Substitutions in a minibinder against a Clostridium rhodanese-like protein

The binder covered a surface of this Clostridium rhodanese-like domain-containing protein made up of a short, partly hydrophobic helix, a loop rich in charged residues, and the helix following that loop. The structures and binding effects described here, however plausible, were all computed and not measured.

Target: MLSLKNLELNEVCELIKSEKDLFILDVRTKEEFEESHIKGAYSLPLAKLAISDDDIIEYEDKPVLVYCEKGFRSVQASEILENNGFSDLYHLEGGFSKFKNYRNSSELIEK

Starting minibinder: DEEDESEDEKEEFIKLLKKIAKHGNYSELGELAEIVEKNDLSSKKIKLFYKIAKAIIKDEEEDEEN

Co-folded model of the target and the binder:
């Protein structure tokens, strides 16, 4: 059973602004990330995460926001992360596609 | 034997990934197929990768939802 905290758009925006230790994990492809992404996000595509979490294991005790484009890849990513010892996971409901079209998110997006 | 079903799942999965990767712009699925082919992954890991492949496809297909 996942301990994932599924957040709506406004809740994600508030989390990013309030949580200085938040690690933002983008599990979309590198190409998707390069077009635009949440400011400060770390790019680790889901297929690579499934092989190894070595690049991000130092953040297992931090709050982590995991997201993808529509919210399906990031659910799988969160299951992998939970199994690997990450316990404070947040999920962007509806994915980056909805986040990037949300008016209050424009200052939180970068290329 | 239970492992016979596992080997059938692996072969079916690899065939599916190759077919999908060949017909579309699914570079992530192609990378996934290479990982499965090049590595001696356990049946548990293969099942995980199957879930990952389905999630990748759903993210792409859900763009078309009305």
């Amino acid at each position: 059973m996942l301990s994932l905290k599924n957040l709506e758009l406004n809740e994600v925006c508030e989390l990013i602004k309030s949580e200085k230790d938040l690690f933002i994990l983008d599990v979309r492809t590198k190409e998707e990330f390069e077009e635009s992404h949440i400011k400060g996000a770390y790019s680790l595509p889901l297929a690579k995460l499934a092989i190894s979490d070595d690049d991000i294991i130092e953040y297992e005790d931090k709050p982590v926001l995991v997201y993808c484009e529509k919210g399906f890849r990031s659910v799988q990513a969160s299951e992998i992360l939970e199994n690997n010892g990450f316990s404070d996971l947040y999920h962007l409901e509806g994915g980056f596609s909805k986040f990037k079209n949300y008016r209050n998110s424009s200052e939180l997006i970068e290329k | 034997d239970e492992e016979d079903e596992s080997e059938d799942e692996k072969e079916e999965f690899i065939k599916l990934l190759k077919k999908i990767a060949k017909h579309g712009n699914y570079s992530e699925l192609g990378e996934l197929a290479e990982i499965v082919e090049k590595n001696d992954l356990s049946s548990k890991k293969i099942k995980l990768f199957y879930k990952i492949a389905k999630a990748i496809i759903k993210d792409e297909e859900e763009d078309e939802e009305n």

Trial 1. With V36A+D59E+D63M applied to the starting design, binding was predicted to be enhanced. The binder's D59 had hydrogen-bonded to the backbone of target E69, K70, F72 and R73 and formed a salt bridge with R73. The longer E59 kept this arrangement, exchanging the E69 bond for one to G71 and reaching C68. M63 gave up a salt bridge to target K70 but lay against both E69 and K70, while position 36 stayed clear of the target. A closer fit to the loop may have helped, though no substitution was isolated. This became the running best.

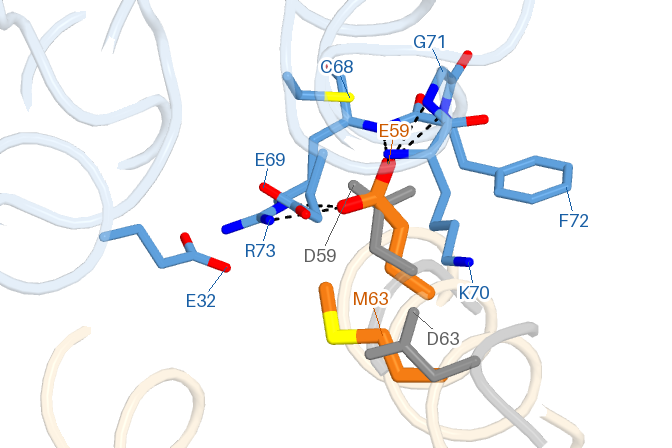
D59E and D63M beside target C68 through R73, with old side chains gray, new ones orange and target residues blue. Dashes in these pictures mark polar contacts in a single prediction; the discussion ignores those that don't recur across predictions.

Trial 2. In terms of predicted binding, L48Q+E61D+E62Y was an improvement over the running best. The binder's Q48 still touched target I80 but no longer A50, Y62 touched K70 but no longer F72, and D61 made no lasting contact. These contacts did not explain the gain. All three substitutions were carried forward.

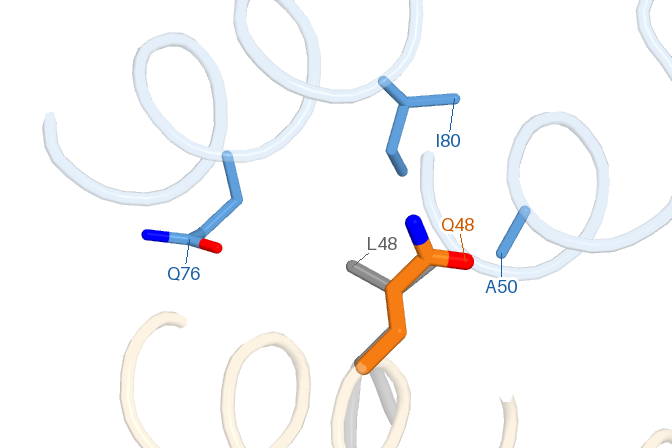
L48Q with target A50, Q76 and I80.

Trial 3. I35Y+K45I+F49A was likely a major setback. The binder's I35 had rested against target A47, K48 and I51, and tyrosine lost I51. I45 lacked the lysine's hydrogen bond to the backbone of target A50, and A49 lost the phenylalanine's contacts with A50 and I51. Neighbouring binder residues filled in, but apparently too little to offset three simultaneous changes along the short helix.

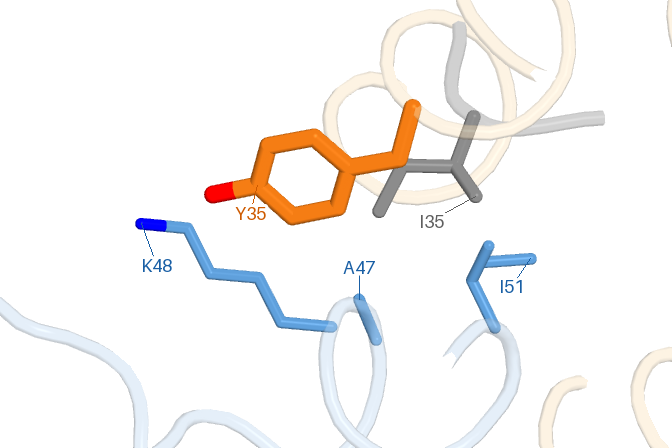
I35Y with target A47, K48 and I51.

Trial 4. With E59T+E64D applied, modelled binding was reduced. The binder's T59 only touched target K70, with the loop hydrogen bonds and the R73 salt bridge gone. Threonine is short and uncharged, so it cannot stand in for a carboxylate accepting bonds from several backbone amides. Position 64 was out of contact either way, making E59T the probable cause.

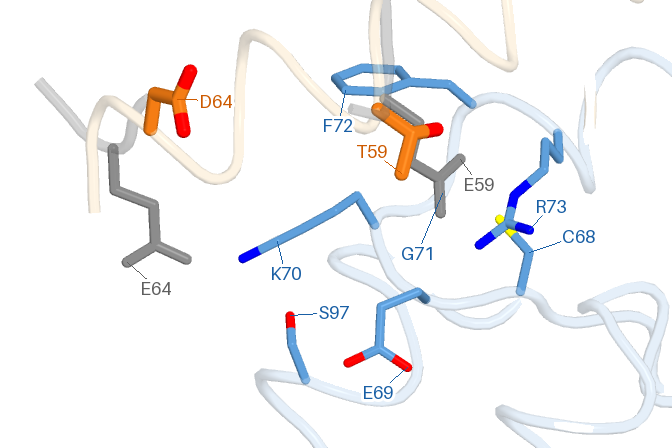
E59T and E64D with target C68 through R73 and S97.

Trial 5. For predicted binding, E28K+Q48R+I56V was a long step backward from the running best. The binder's E28 had paired with target R73 while sitting near the like-charged E32. Lysine paired with E32 instead, but put a positive charge against R73. Binder R48 gained a hydrogen bond to the backbone of target A50, and V56 still touched R73, while E59 lost its bond to F72. Disturbing the surroundings of R73 may have cost more than the new bonds returned.

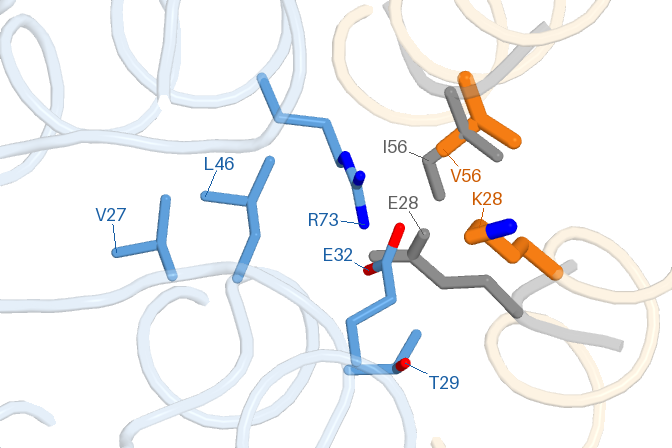
E28K and I56V with target V27, T29, E32, L46 and R73.

Trial 6. K45I+I52S was likely a setback. The binder's I45 again lacked the hydrogen bond to target A50 and only grazed A50 and I51, although binder Q48 picked up a bond to A50. S52 still touched target L46, with a smaller, polar side chain. The loss could not be assigned to either substitution alone.

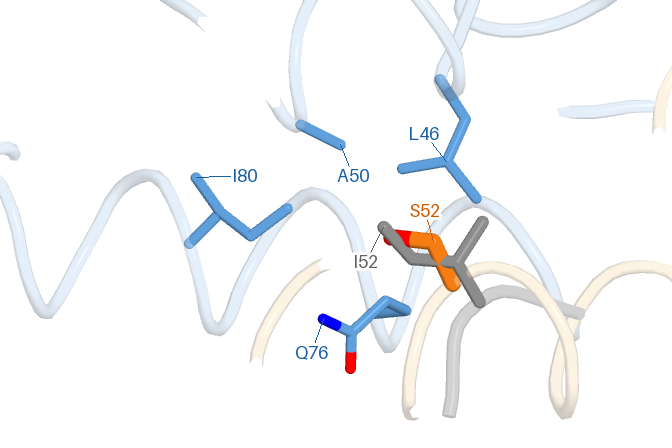
I52S with target L46, A50, Q76 and I80.

Trial 7. With N25G+I35L+I52S applied, binding was expected to be reduced. The binder's L35 retained contact with target A47, K48 and I51, S52 stayed against L46, and position 25 was away from the interface. The clearer change was indirect: binder F49 came off target A50 and I51, and binder K45 moved its backbone bond from A50 to I51. A shifted fit along the short helix may have been responsible.

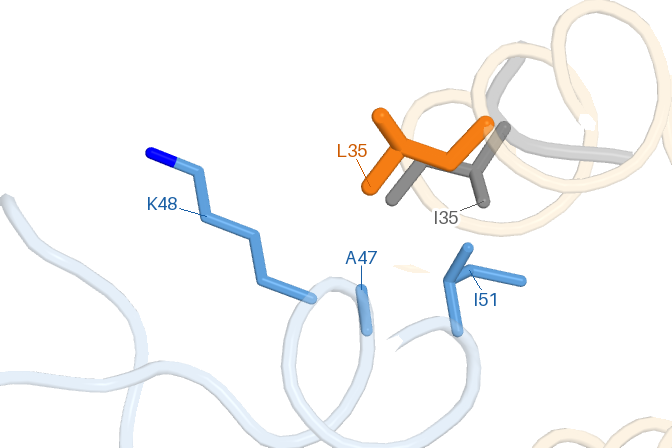
I35L with target A47, K48 and I51.

Trial 8. In terms of computed binding, G24K+I35Y+E37K was a step backward from the running best. This time the binder's Y35 held target I51 but lost A47 and K48. Neither new lysine engaged the target. Binder E28 also left its salt bridge with target R73 for the backbone of L46 and A47. The bulky ring seemed to fit less well than isoleucine.

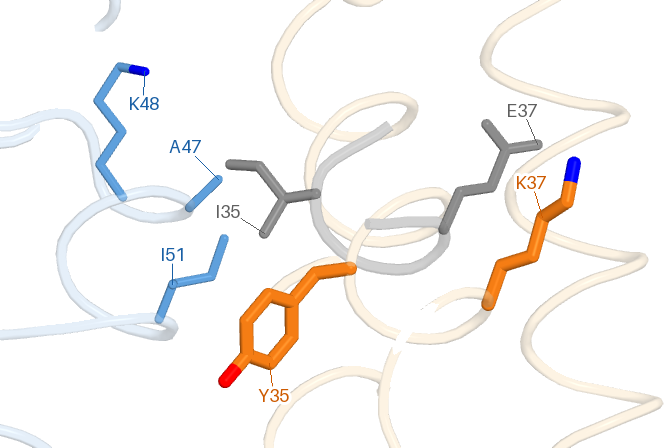
I35Y and E37K with target A47, K48 and I51.

Trial 9. H23E+E64R was likely an improvement. Neither binder position contacted the target consistently, before or after, and the only addition was that binder M63 regained target E69. The contacts offered little explanation, although an indirect effect on the binder's helices was possible. Both substitutions joined the running best.

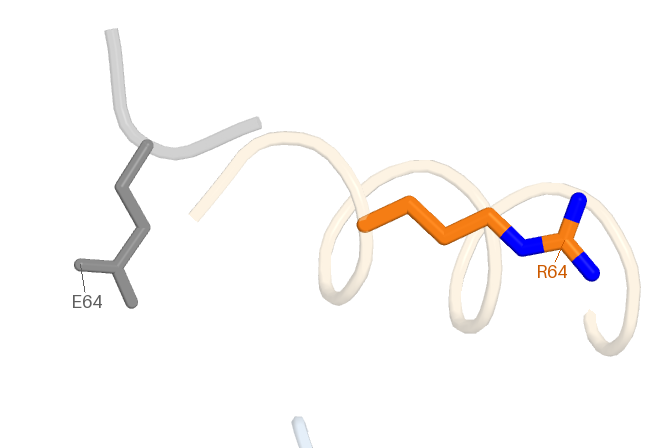
E64R, with the old binder laid onto the new pose and no target residue near enough to draw.

Trial 10. With F49A+I52S applied, predicted binding was enhanced. The binder's A49 only brushed target A50 and I51, but binder L32 and L41 now met I51, and binder K45 switched its backbone bond from A50 to I51. S52 kept target L46 and added a hydrogen bond to Q76, absent in trials 6 and 7. Each substitution had previously appeared in losing combinations. Shrinking both together may have let the helices settle differently, though the background had also changed. The pair was kept.

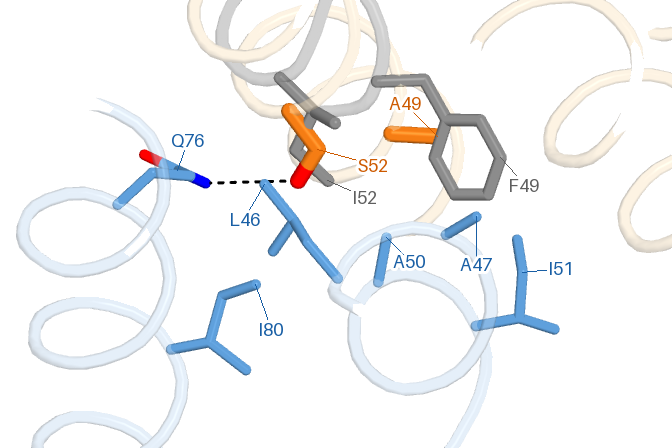
I52S and F49A with target L46, A47, A50, I51, Q76 and I80.

Trial 11. Judged by predicted binding, L16Y+G24K+I35Y was a large step backward from the running best. The binder's Y35 retained only target K48, losing A47 and I51, and binder S52 lost its bond to target Q76. Positions 16 and 24 lay outside the interface but could have affected the fold. Tyrosine at 35 had again covered less of this patch than isoleucine, although it was never tried alone.

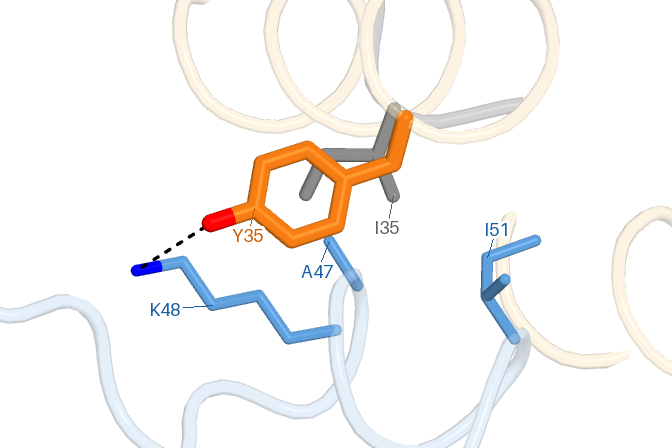
I35Y with target A47, K48 and I51.

Trial 12. L41W+Q48G+S52G was likely a serious setback. In the running best, binder Q48 touched target I80 and bonded to the A50 backbone, while binder S52 touched L46 and bonded to Q76. The glycines left only glancing contacts, and they may also have loosened the binder's helix. W41 still met target I51, but binder L32 and N39 no longer did.

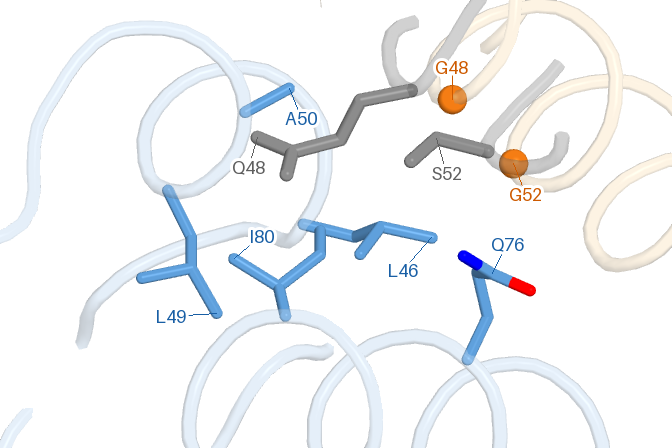
S52G and Q48G with target L46, L49, A50, Q76 and I80.

Trial 13. With D8M+K15A applied, modelled binding was roughly maintained. Both positions lay in the binder's first helix and neither engaged the target before or after, consistent with the small effect. The running best stayed unchanged.

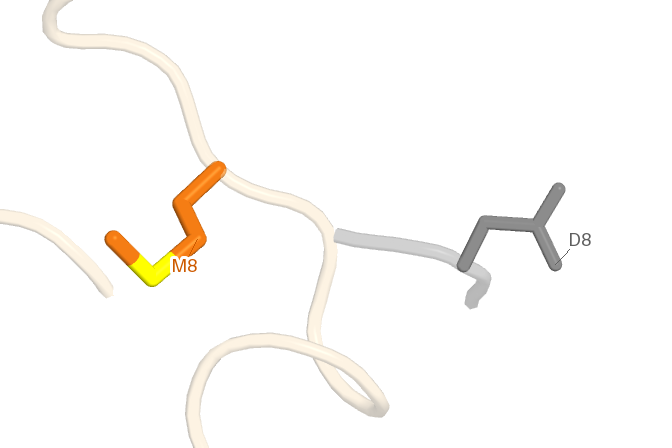
D8M, with the old binder laid onto the new pose and no target residue within drawing range.

Trial 14. In terms of expected binding, A36R+Y62L was a big step backward from the running best. The binder's Y62 had by now spanned target K70 and F72, whereas leucine reached only F72. R36 lost the alanine's faint contact with target I51, and nearby binder I35 and L41 lost A47 and I51, respectively. Either the smaller side chain at 62 or disruption around 36 could have been responsible.

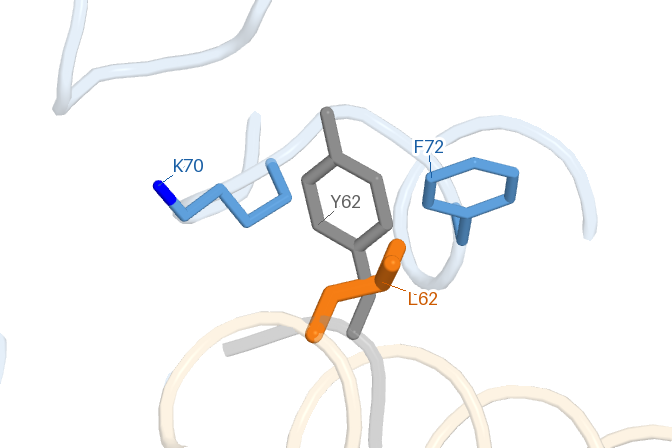
Y62L with target K70 and F72.

Trial 15. A36P+E59F was likely a severe setback. The binder could not be placed reliably on the target, so there were no new contacts to interpret. Phenylalanine cannot supply the hydrogen bonds and salt bridge of the binder's E59, and proline could have broken its second helix.

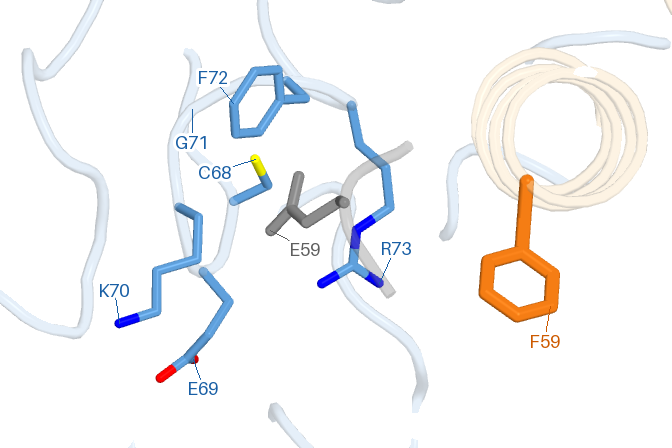
E59F, with the variant laid onto the earlier design's pose beside target C68 through R73.

Trial 16. With L32I+K51R+E59A applied, predicted binding was greatly reduced. The binder shifted, and its A59 lay against target V75 and Q76 with none of the former loop bonds. Binder R51 lost the lysine's salt bridge to target E79, and binder E28 lost its bridge to R73. I32 kept target A47 and I51 and added A50. The shift suggested that the carboxylate at 59 had helped hold the binder in position.

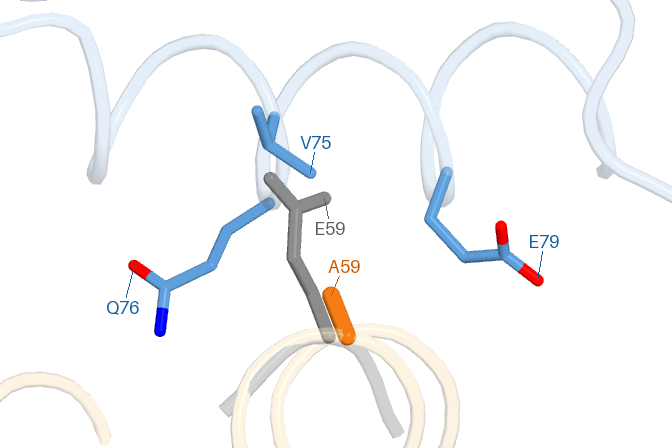
E59A, with the old binder laid onto the new pose beside target V75, Q76 and E79.

The best design overall came from trial 10 and carried the substitutions from trials 1, 2, 9 and 10. It was predicted to bind far better than the start, with a confidently modelled interface.

Final minibinder: DEEDESEDEKEEFIKLLKKIAKEGNYSELGELAEIAEKNDLSSKKIKQAYKSAKAIIKEEDYMREN

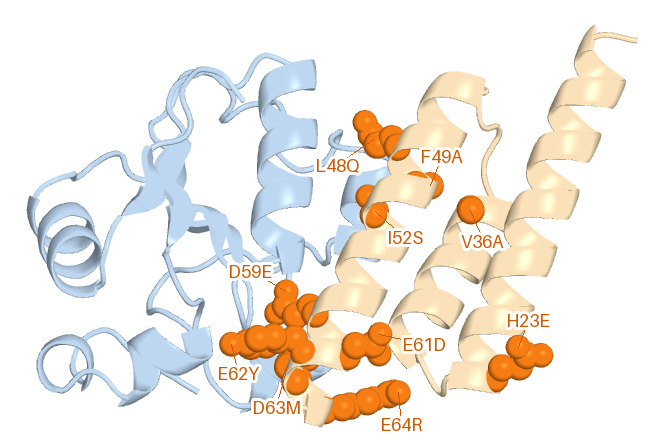
The whole final complex, with the target pale blue, the binder pale orange and side chains differing from the start as orange spheres.

The predictions most clearly favored a carboxylate at binder position 59, bonding to the backbone of target E69, K70, F72 and R73 and pairing with R73. Around it they favored acidic E28 facing R73, aromatic Y62 over K70 and F72, and M63 along E69 and K70. Over target A47 and I51 they favored aliphatic side chains, supplied by binder L32, I35 and L41, with K45 bonding to the backbone. In the middle, the favored design used Q48 to bond to target A50, small A49 paired with S52 bonding to target Q76, and K51 opposite target E79.

Since substitutions always came in groups, these preferences were inferences. The predictions argued against uncharged residues at binder position 59, lysine at 28, tyrosine at 35, isoleucine at 45, glycines at 48 and 52, and arginine or proline at 36.